Antibody Fv designs against a pentapeptide repeat-containing protein

The starting design is an antibody Fv whose heavy chain (HC) and light chain (LC) sit across a highly charged surface of a pentapeptide repeat-containing protein from Gammaproteobacteria. All structures and binding outcomes here come from computation, and none has been measured.

Target: MRNLFAPSLVGLRLQKSSFLFAKFRDCLFEETELRKSDFTESEFYNTEFRHCDLSRCDFSLTDGLDINHEINNISSMKIHQDAGFIILRRMGVIIS

Starting design: VH: QVQLVESGAEVKKPGSSVKVSCKASGGNFDDLIISWVRQAPGRGLEWMGRFKVHRDIPNYAQNFPGRVTITADKSTSTVYMELRSLTSDDTAVYYCARTLNFKYFPVWGQGTMVTVSS VL: AIRMTQSPSTLSASVGDRVTITCRASQTIDDILAWYQQKPGKAPKLLIYDSDILDSGVPSRFSGSGSGTEFTLTISSLQPDDFATYYCQQGSPDYPITFGQGTRLEIK

A model of the two together, with the target as the first chain:
């Protein structure tokens, strides 16, 4: 089990990486290449993605994922429905 | 939906400079990455560089060594591209474009024709 | 720099035809490839990104495929609005953005 605490990950090339069962706390991924990476069963607390390529990532069974679709490439991500609801709220959709 | 509107056409003499503006509306300016792409008449597309508004940082293509400066004015939501030491080979339409993840261009300005002639 | 080569340079076709345009990269670009349509006097318009993802509002008759070095754009049933020049473009990290030389699709 990997734990990441408060790192600022700027401009990194992490495509096709494995982050299985990882815990991300207070992290910032900025301008980071993450496409085709596996985040399965990872946990996110106060963790932000800005200008990242998250295309084709597997975020299955994750907790706490919050992604701004307007500034990240999210094409073909696998996500849990809770993360989907957060994206809808960012679009201005009211979920009741 | 971001919209990009560029400044008007310009006629320039060799050796001079041109500064093209690209005004953005309909989105958060700080979140934009703006690229400049040019197209000579009857020719293909050539990437010139980009500007990350949030970080106030440009990156330039190697094909224009020392000749391109890209800046922004946040108070007017405008990105500028200046090309110096113009030659007739610089005659082209200059586009600004919103860049997605440094890779793709989903939104383009209408283009600015710059003609360089004696 | 990664050179992008399109074929054919010019393609003549009729309304209703199935059209395929190819794009070859000088080295692998994974699936980091876009297709643009450009009409005379207009800016390019994004059609497809990440090799096979249709941009919003693009008609479903357009499709893309490929990875590595070989890519295709297909129009399943050509419409009058589709006569234009098409460009592929790679966006691989660490390489400057480059475009193919273009394919002009003409009415037969």
């Amino acid at each position: 089990m990997r734990n990441l605490f408060a790192p600022s990950l700027v401009g990194l090339r992490l495509q096709k990486s494995s982050f299985l069962f990882a815990k991300f706390r207070d992290c910032l991924f900025e301008e980071t290449e993450l496409r085709k990476s596996d985040f399965t069963e990872s946990e996110f607390y106060n963790t932000e993605f800005r200008h990242c390529d998250l295309s084709r990532c597997d975020f299955s069974l994750t907790d706490g994922l919050d992604i701004n679709h307007e500034i990240n490439n999210i094409s073909s991500m696998k996500i849990h429905q809770d993360a989907g609801f957060i994206i809808l709220r960012r679009m201005g959709v009211i979920i009741s | 939906q971001v919209q990009l509107v560029e400044s008007g056409a310009e006629v320039k003499k060799p050796g001079s400079s041109v500064k093209v503006s690209c005004k953005a509306s309909g989105g958060n300016f700080d979140d934009l990455i703006i690229s400049w792409v040019r197209q000579a008449p009857g020719r293909g597309l050539e990437w010139m560089g980009r500007f990350k508004v949030h970080r106030d940082i440009p990156n330039y293509a190697q094909n224009f060594p020392g000749r391109v400066t890209i800046t922004a004015d946040k108070s007017t939501s405008t990105v500028y591209m200046e090309l110096r030491s113009l030659t007739s080979d610089d005659t082209a339409v200059y586009y600004c474009a919103r860049t997605l993840n440094f890779k793709y261009f989903p939104v383009w300005g209408q283009g600015t024709m710059v003609t360089v002639s004696s | 720099a990664i050179r992008m080569t399109q074929s054919p340079s010019t393609l003549s076709a009729s309304v209703g035809d199935r059209v395929t345009i190819t794009c070859r990269a000088s080295q692998t670009i994974d699936d980091i490839l876009a297709w643009y349509q450009q009409k005379p006097g207009k800016a390019p318009k994004l059609l497809i990104y990440d090799s096979d993802i249709l941009d919003s509002g693009v008609p479903s008759r357009f499709s893309g495929s490929g990875s590595g070095t070989e890519f295709t754009l297909t129009i399943s049933s050509l419409q009058p609005d589709d006569f234009a020049t098409y460009y592929c473009q790679q966006g691989s990290p660490d390489y400057p953005i480059t475009f193919g030389q273009g394919t002009r699709l003409e009415i037969k």

Numbering is sequential along each chain, and residues without an HC or LC label belong to the target. The heavy chain mostly faces the acidic side of the site: HC Lys52, His54 and Arg55 meet Glu30 and Glu31, while HC Lys103 pairs with Glu33 and Asp53. The light chain faces the basic side, where LC Asp30, Asp31, Asp50, Asp52 and Asp94 engage Arg13, Lys16, Arg35, Lys36 and Arg56. HC Asn101 and LC Ile53 touch the loop around Asn73 and Ser75. Each design is made from, and compared with, the best one so far, called the parent.

Changing LC Ile32 to Gln, in CDR-L1, leaves predicted binding unchanged. Gln rests against Arg35 as Ile does, so this contact seems not to need a purely hydrophobic side chain. Elsewhere, the LC Pro93 backbone gains a hydrogen bond to Arg13 and HC Asn101 loses contact with Asp53.

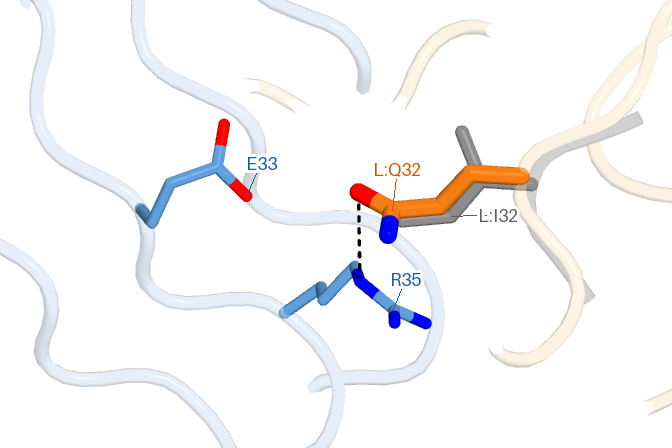
LC Ile32 to Gln beside Glu33 and Arg35, with the old side chain gray, the new one orange and target residues blue. The close-ups each come from a single predicted structure, whose polar contacts are dashed; the text follows the consensus of the predictions, so the two can differ.

With LC Asp30 to Glu, also in CDR-L1, predicted binding stays about the same. Asp forms salt bridges with Lys16 and Lys36, whereas the longer Glu keeps only the Lys16 pairing. An acid near these lysines apparently need not reach both.

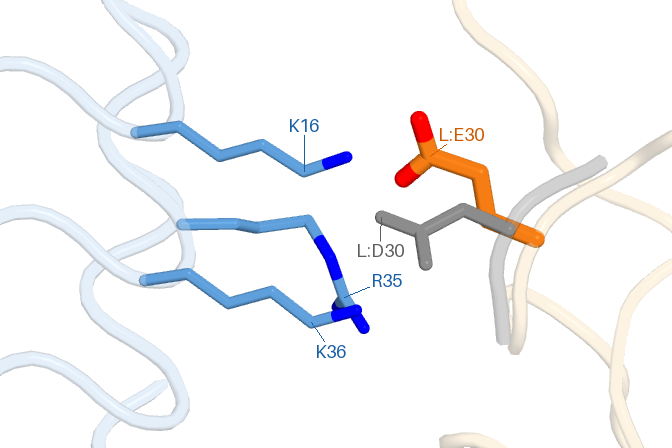
LC Asp30 to Glu with Lys16, Arg35 and Lys36.

HC Lys52 to Thr, in CDR-H2, makes no clear difference to predicted binding. Lys lies along Glu31 and forms a salt bridge with it, while the short Thr hardly reaches it. The bridge looks dispensable, perhaps because exposed charges pair almost as well with water.

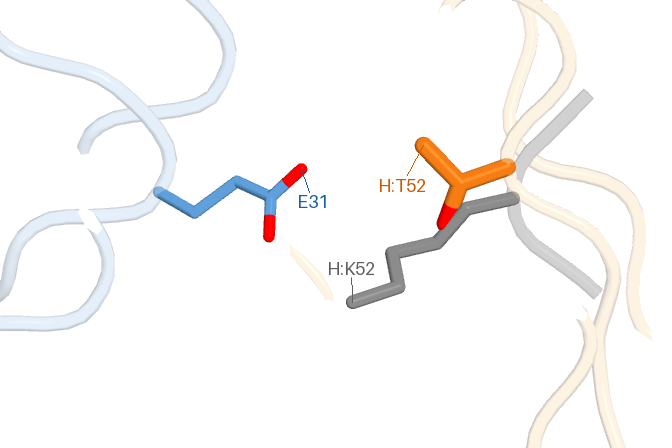
HC Lys52 to Thr with Glu31.

For LC Ile32 to Thr, predicted binding is again unchanged. The smaller, polar Thr still leans on Arg35, and new hydrogen bonds elsewhere, from HC Asn101 to Asp53 and the LC Pro93 backbone to Arg13, bring no net gain. Ile, Gln and Thr all seem to serve here.

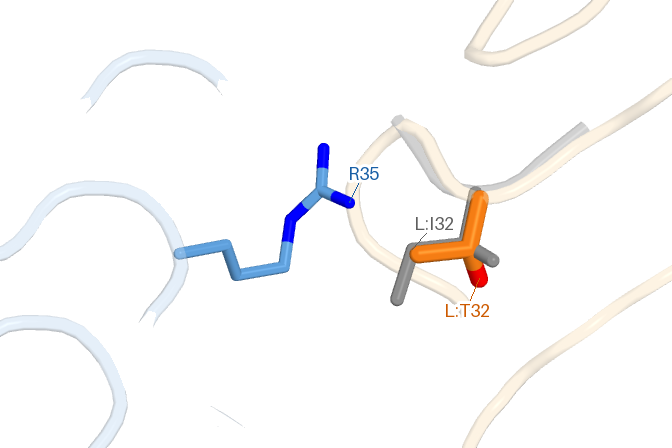
LC Ile32 to Thr with Arg35.

The design with HC Arg98 to His, at the base of CDR-H3, is expected to bind about as well as the parent. Arg donates a hydrogen bond to the Glu70 backbone, and the shorter His makes no lasting target contact. That bond appears to contribute little.

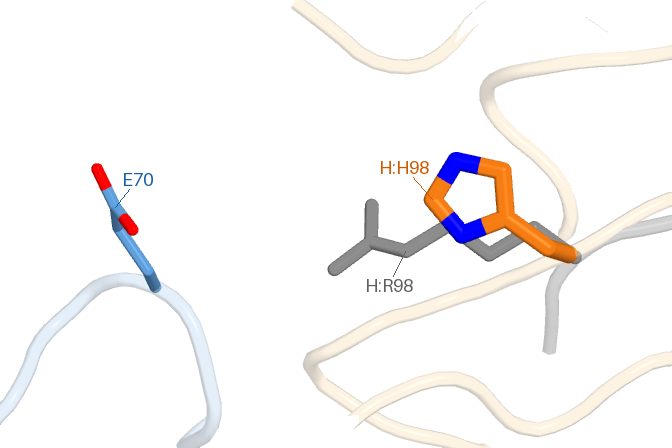
HC Arg98 to His with Glu70.

When LC Asp30 is changed to Thr, predicted binding is reduced. A neutral side chain cannot replace the salt bridges to Lys16 and Lys36, although the modelled complex is too uncertain to show what Thr does. Since Glu is tolerated, negative charge probably matters more here than exact length.

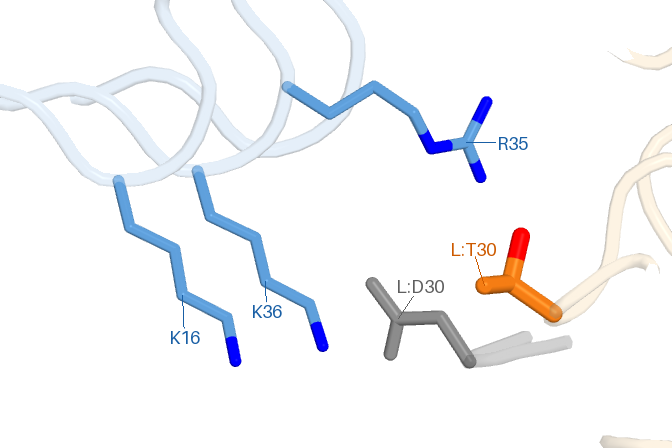
LC Asp30 to Thr with Lys16, Arg35 and Lys36.

LC Asp50 to Arg, in CDR-L2, gives what is expected to be a much weaker binder. Asp, though close to the like charge of Asp53, pairs with Arg35, hydrogen bonds to Asn73 and Ser75, and bonds through its backbone to Arg56. The variant has no reliable placement, but a long, positive side chain near Arg35 and Arg56 would plausibly be crowded and repelled.

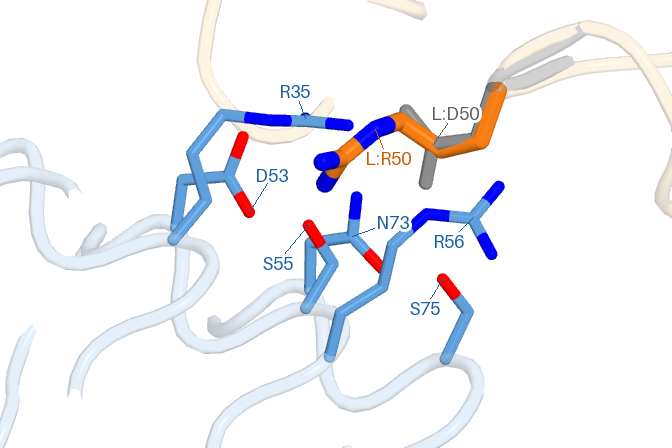
LC Asp50 to Arg, laid onto the earlier design's pose, with Arg35, Asp53, Arg56, Asn73 and Ser75.

Changing LC Asp50 to Glu holds predicted binding at the parent's level. Glu keeps the Arg35 salt bridge and the bonds to Arg56 and Asn73, losing only the one to Ser75. There seems to be room for an extra methylene when the carboxylate is retained.

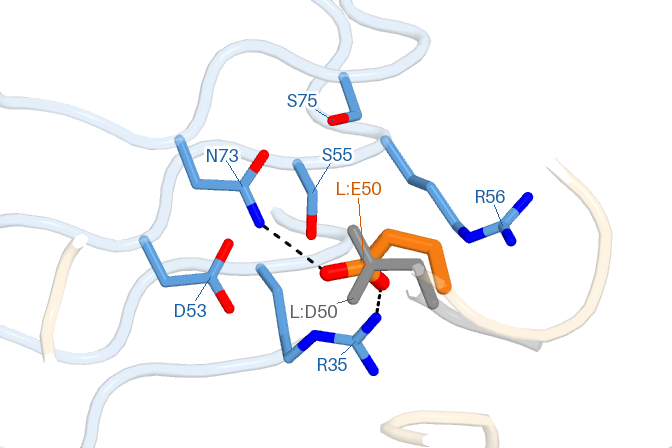
LC Asp50 to Glu with Arg35, Asp53, Arg56, Asn73 and Ser75.

With HC Asn101 to His, in CDR-H3, predicted binding is unchanged. Asn hydrogen bonds to the backbones of Cys52 and Asn73 and touches Asp53 and Asn73. His keeps its hold on Asn73 and trades the Cys52 and Asp53 contacts for one with Asn72, apparently an even exchange.

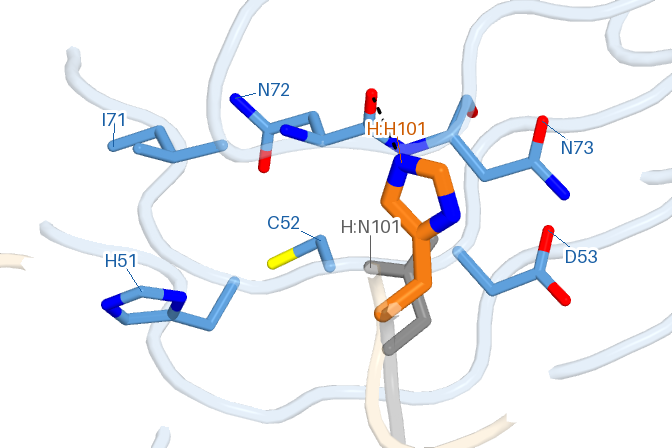
HC Asn101 to His with Cys52, Asp53, Asn72 and Asn73.

HC Lys103 to Tyr, further along CDR-H3, sharply reduces predicted binding. Lys forms salt bridges with Glu33 and Asp53, and the Tyr design cannot be positioned with confidence. A bulky neutral ring would leave those acids without their positive partner, which suggests this lysine matters far more than HC Lys52.

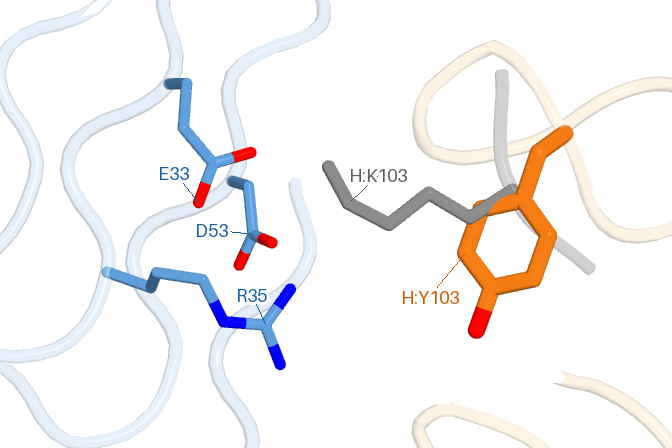
HC Lys103 to Tyr with Glu33, Arg35 and Asp53.

For LC Asp50 to Trp, predicted binding is greatly reduced. The new contacts are unknown because the docking is unreliable, but the large indole has no charge to offer Arg35 and may not fit among Asp's polar partners. Taken with Arg and Glu, this points to a need for a compact acid.

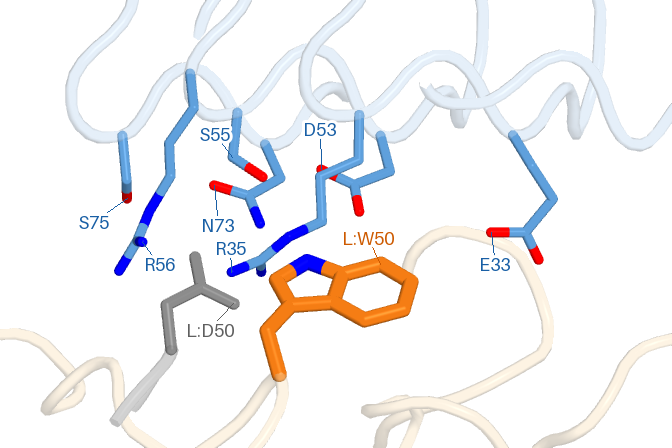
LC Asp50 to Trp with Arg35, Asp53, Arg56, Asn73 and Ser75.

Changing LC Ile53 to Val, in CDR-L2, improves predicted binding, and this design becomes the parent. Both side chains rest on Ser75. The only new contact puts HC Lys103 near the like charge of Arg35, as also happens in several neutral designs, so the contacts do not explain the gain. The smaller Val may simply fit more comfortably.

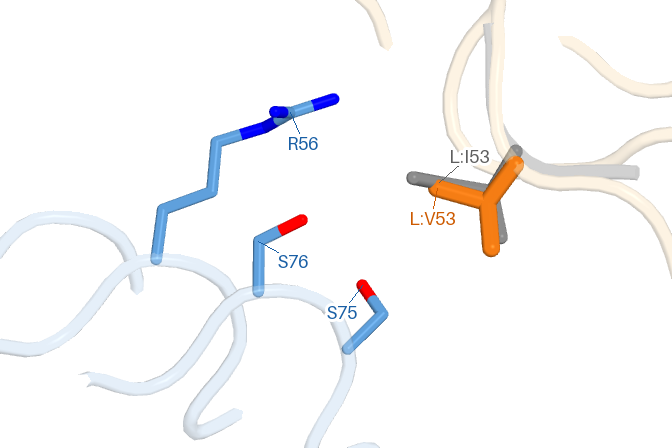
LC Ile53 to Val with Arg56, Ser75 and Ser76.

The design with HC His54 to Tyr, in CDR-H2, is expected to be a stronger binder and takes over as the parent. In the LC Val53 design, His only grazes Glu30 and Arg50. Tyr lies against Glu31 and His51 and hydrogen bonds to Glu31. Its longer reach and hydroxyl probably turn a loose contact into a close one.

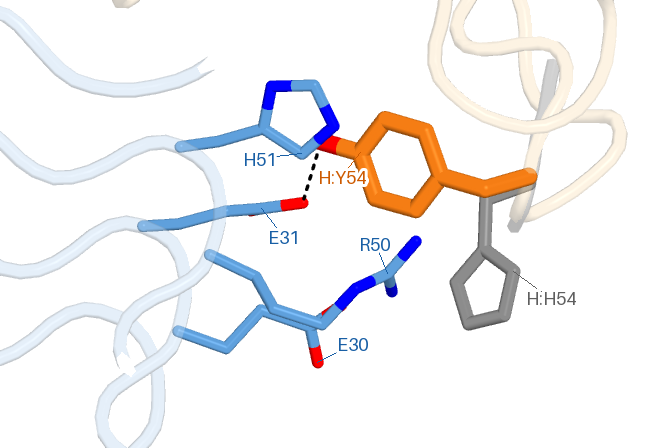
HC His54 to Tyr with Glu30, Glu31, Arg50 and His51.

Going on from HC Tyr54 to Trp leaves predicted binding unchanged, so Tyr stays. Trp also covers Glu31 and His51, but its hydrogen bond goes to Glu30, and HC Ile33 loses contact with His51. Either large ring with a hydrogen bond donor seems to suit this surface.

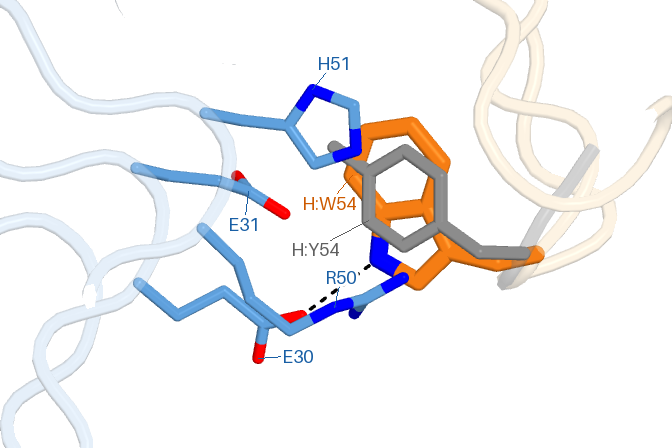
HC Tyr54 to Trp with Glu30, Glu31, Arg50 and His51.

HC Asp30 to Asn, in CDR-H1, has no clear effect on predicted binding. Neither side chain makes steady contact with the target, which is probably why this charge, unlike that of LC Asp30, can be removed freely.

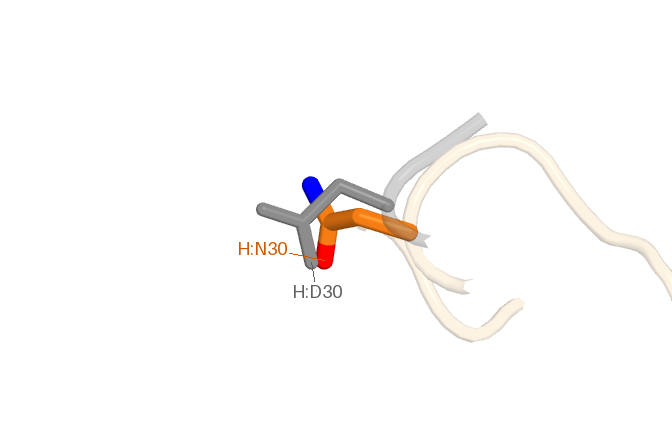
HC Asp30 to Asn, with no target residue close enough to be drawn.

With HC Asn101 to Val, predicted binding is improved, and the change is carried forward. In the current parent, Asn hydrogen bonds to Asp53 and touches Asn73. Val gives up that bond and nestles among His51, Cys52, Asp53, Asn72 and Asn73. A compact, branched side chain seems to fill this hollow better than Asn or His, even though much of the lining is polar.

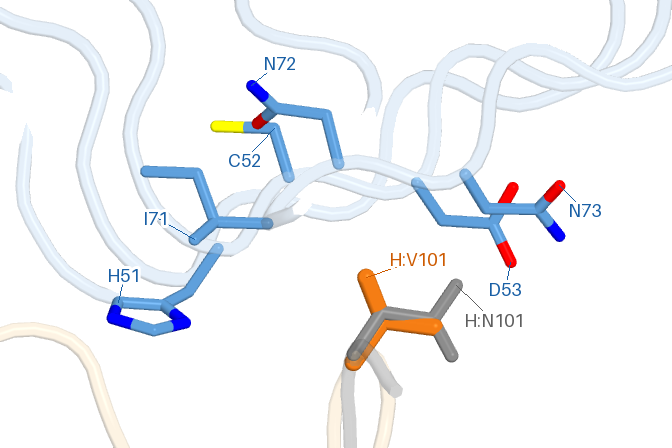
HC Asn101 to Val with His51, Cys52, Asp53, Asn72 and Asn73.

Changing the neighboring HC Phe102 to Tyr yields what is expected to be a weaker binder. Both rings lie against Glu31, and Tyr adds a hydrogen bond to its backbone, so the contacts alone do not account for the loss. The hydroxyl may cost more to bury or accommodate than the bond returns.

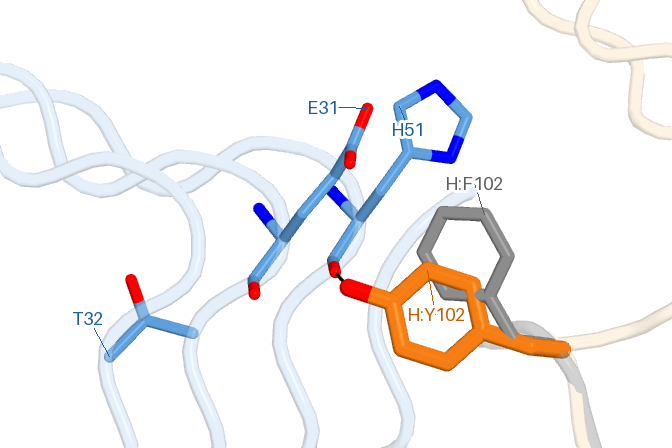
HC Phe102 to Tyr with Glu31, Thr32 and His51.

When LC Val53 is changed to Asp, predicted binding is much reduced. Val simply rests on Ser75, whereas Asp forms a salt bridge with Arg56 and hydrogen bonds to Ser75 and Ser76. These look favorable and leave the drop unexplained. Possibly another acid beside LC Asp50 and Asp52 crowds like charges, or pays too much to shed its water.

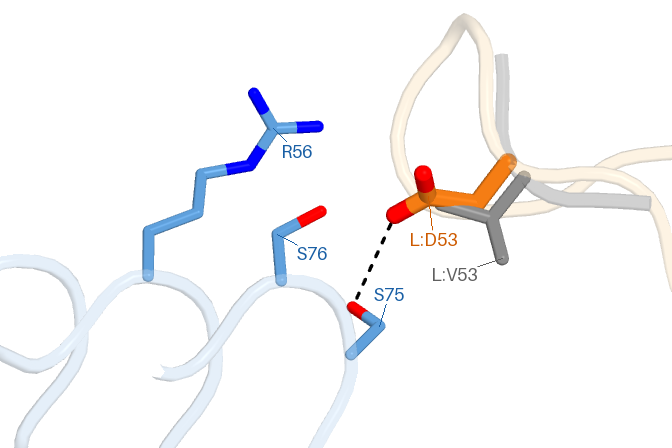
LC Val53 to Asp with Arg56, Ser75 and Ser76.

The best design overall combines LC Ile53 to Val, HC His54 to Tyr and HC Asn101 to Val. It is expected to be a much stronger binder than the starting design, and its interface is modelled with confidence.

Final design: VH: QVQLVESGAEVKKPGSSVKVSCKASGGNFDDLIISWVRQAPGRGLEWMGRFKVYRDIPNYAQNFPGRVTITADKSTSTVYMELRSLTSDDTAVYYCARTLVFKYFPVWGQGTMVTVSS VL: AIRMTQSPSTLSASVGDRVTITCRASQTIDDILAWYQQKPGKAPKLLIYDSDVLDSGVPSRFSGSGSGTEFTLTISSLQPDDFATYYCQQGSPDYPITFGQGTRLEIK

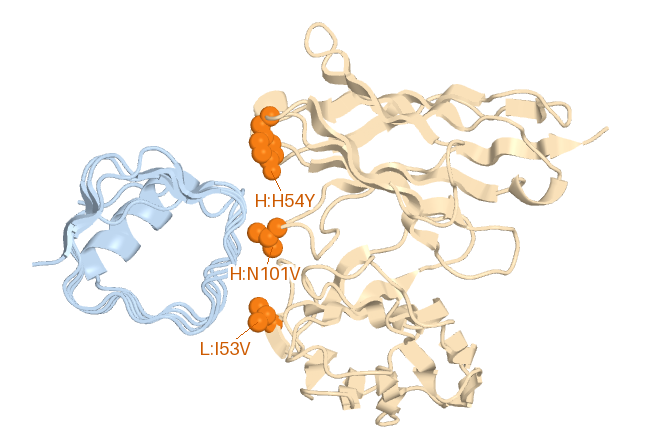
The whole final complex, with the target pale blue, the binder pale orange and the side chains that differ from the start as orange spheres.

Against this target, the predictions favor keeping the key charge pairs and refining the fit around them. The charges that appear to carry the interface are an acid at LC 50 facing Arg35, an acid at LC 30 facing Lys16 or Lys36, and Lys at HC 103 between Glu33 and Asp53. Asp or Glu serves at either acidic position. The other light chain aspartates and the HC Asp31 bridge to Arg50 persist in the final model but are untested.

For fit, the predictions favor Val at HC 101 in the hollow between His51 and Asn73, Tyr or Trp at HC 54 over Glu31 and His51, Phe at HC 102, and the small, nonpolar Val at LC 53 against Ser75. LC 32 and HC 30, 52 and 98 tolerate the changes tried. They argue against a bulky neutral or positive residue at LC 50, removing the charge at LC 30 or HC 103, a hydroxyl on the HC 102 ring, and an acid at LC 53. On this polar surface, an added hydrogen bond or salt bridge does not by itself mean stronger predicted binding.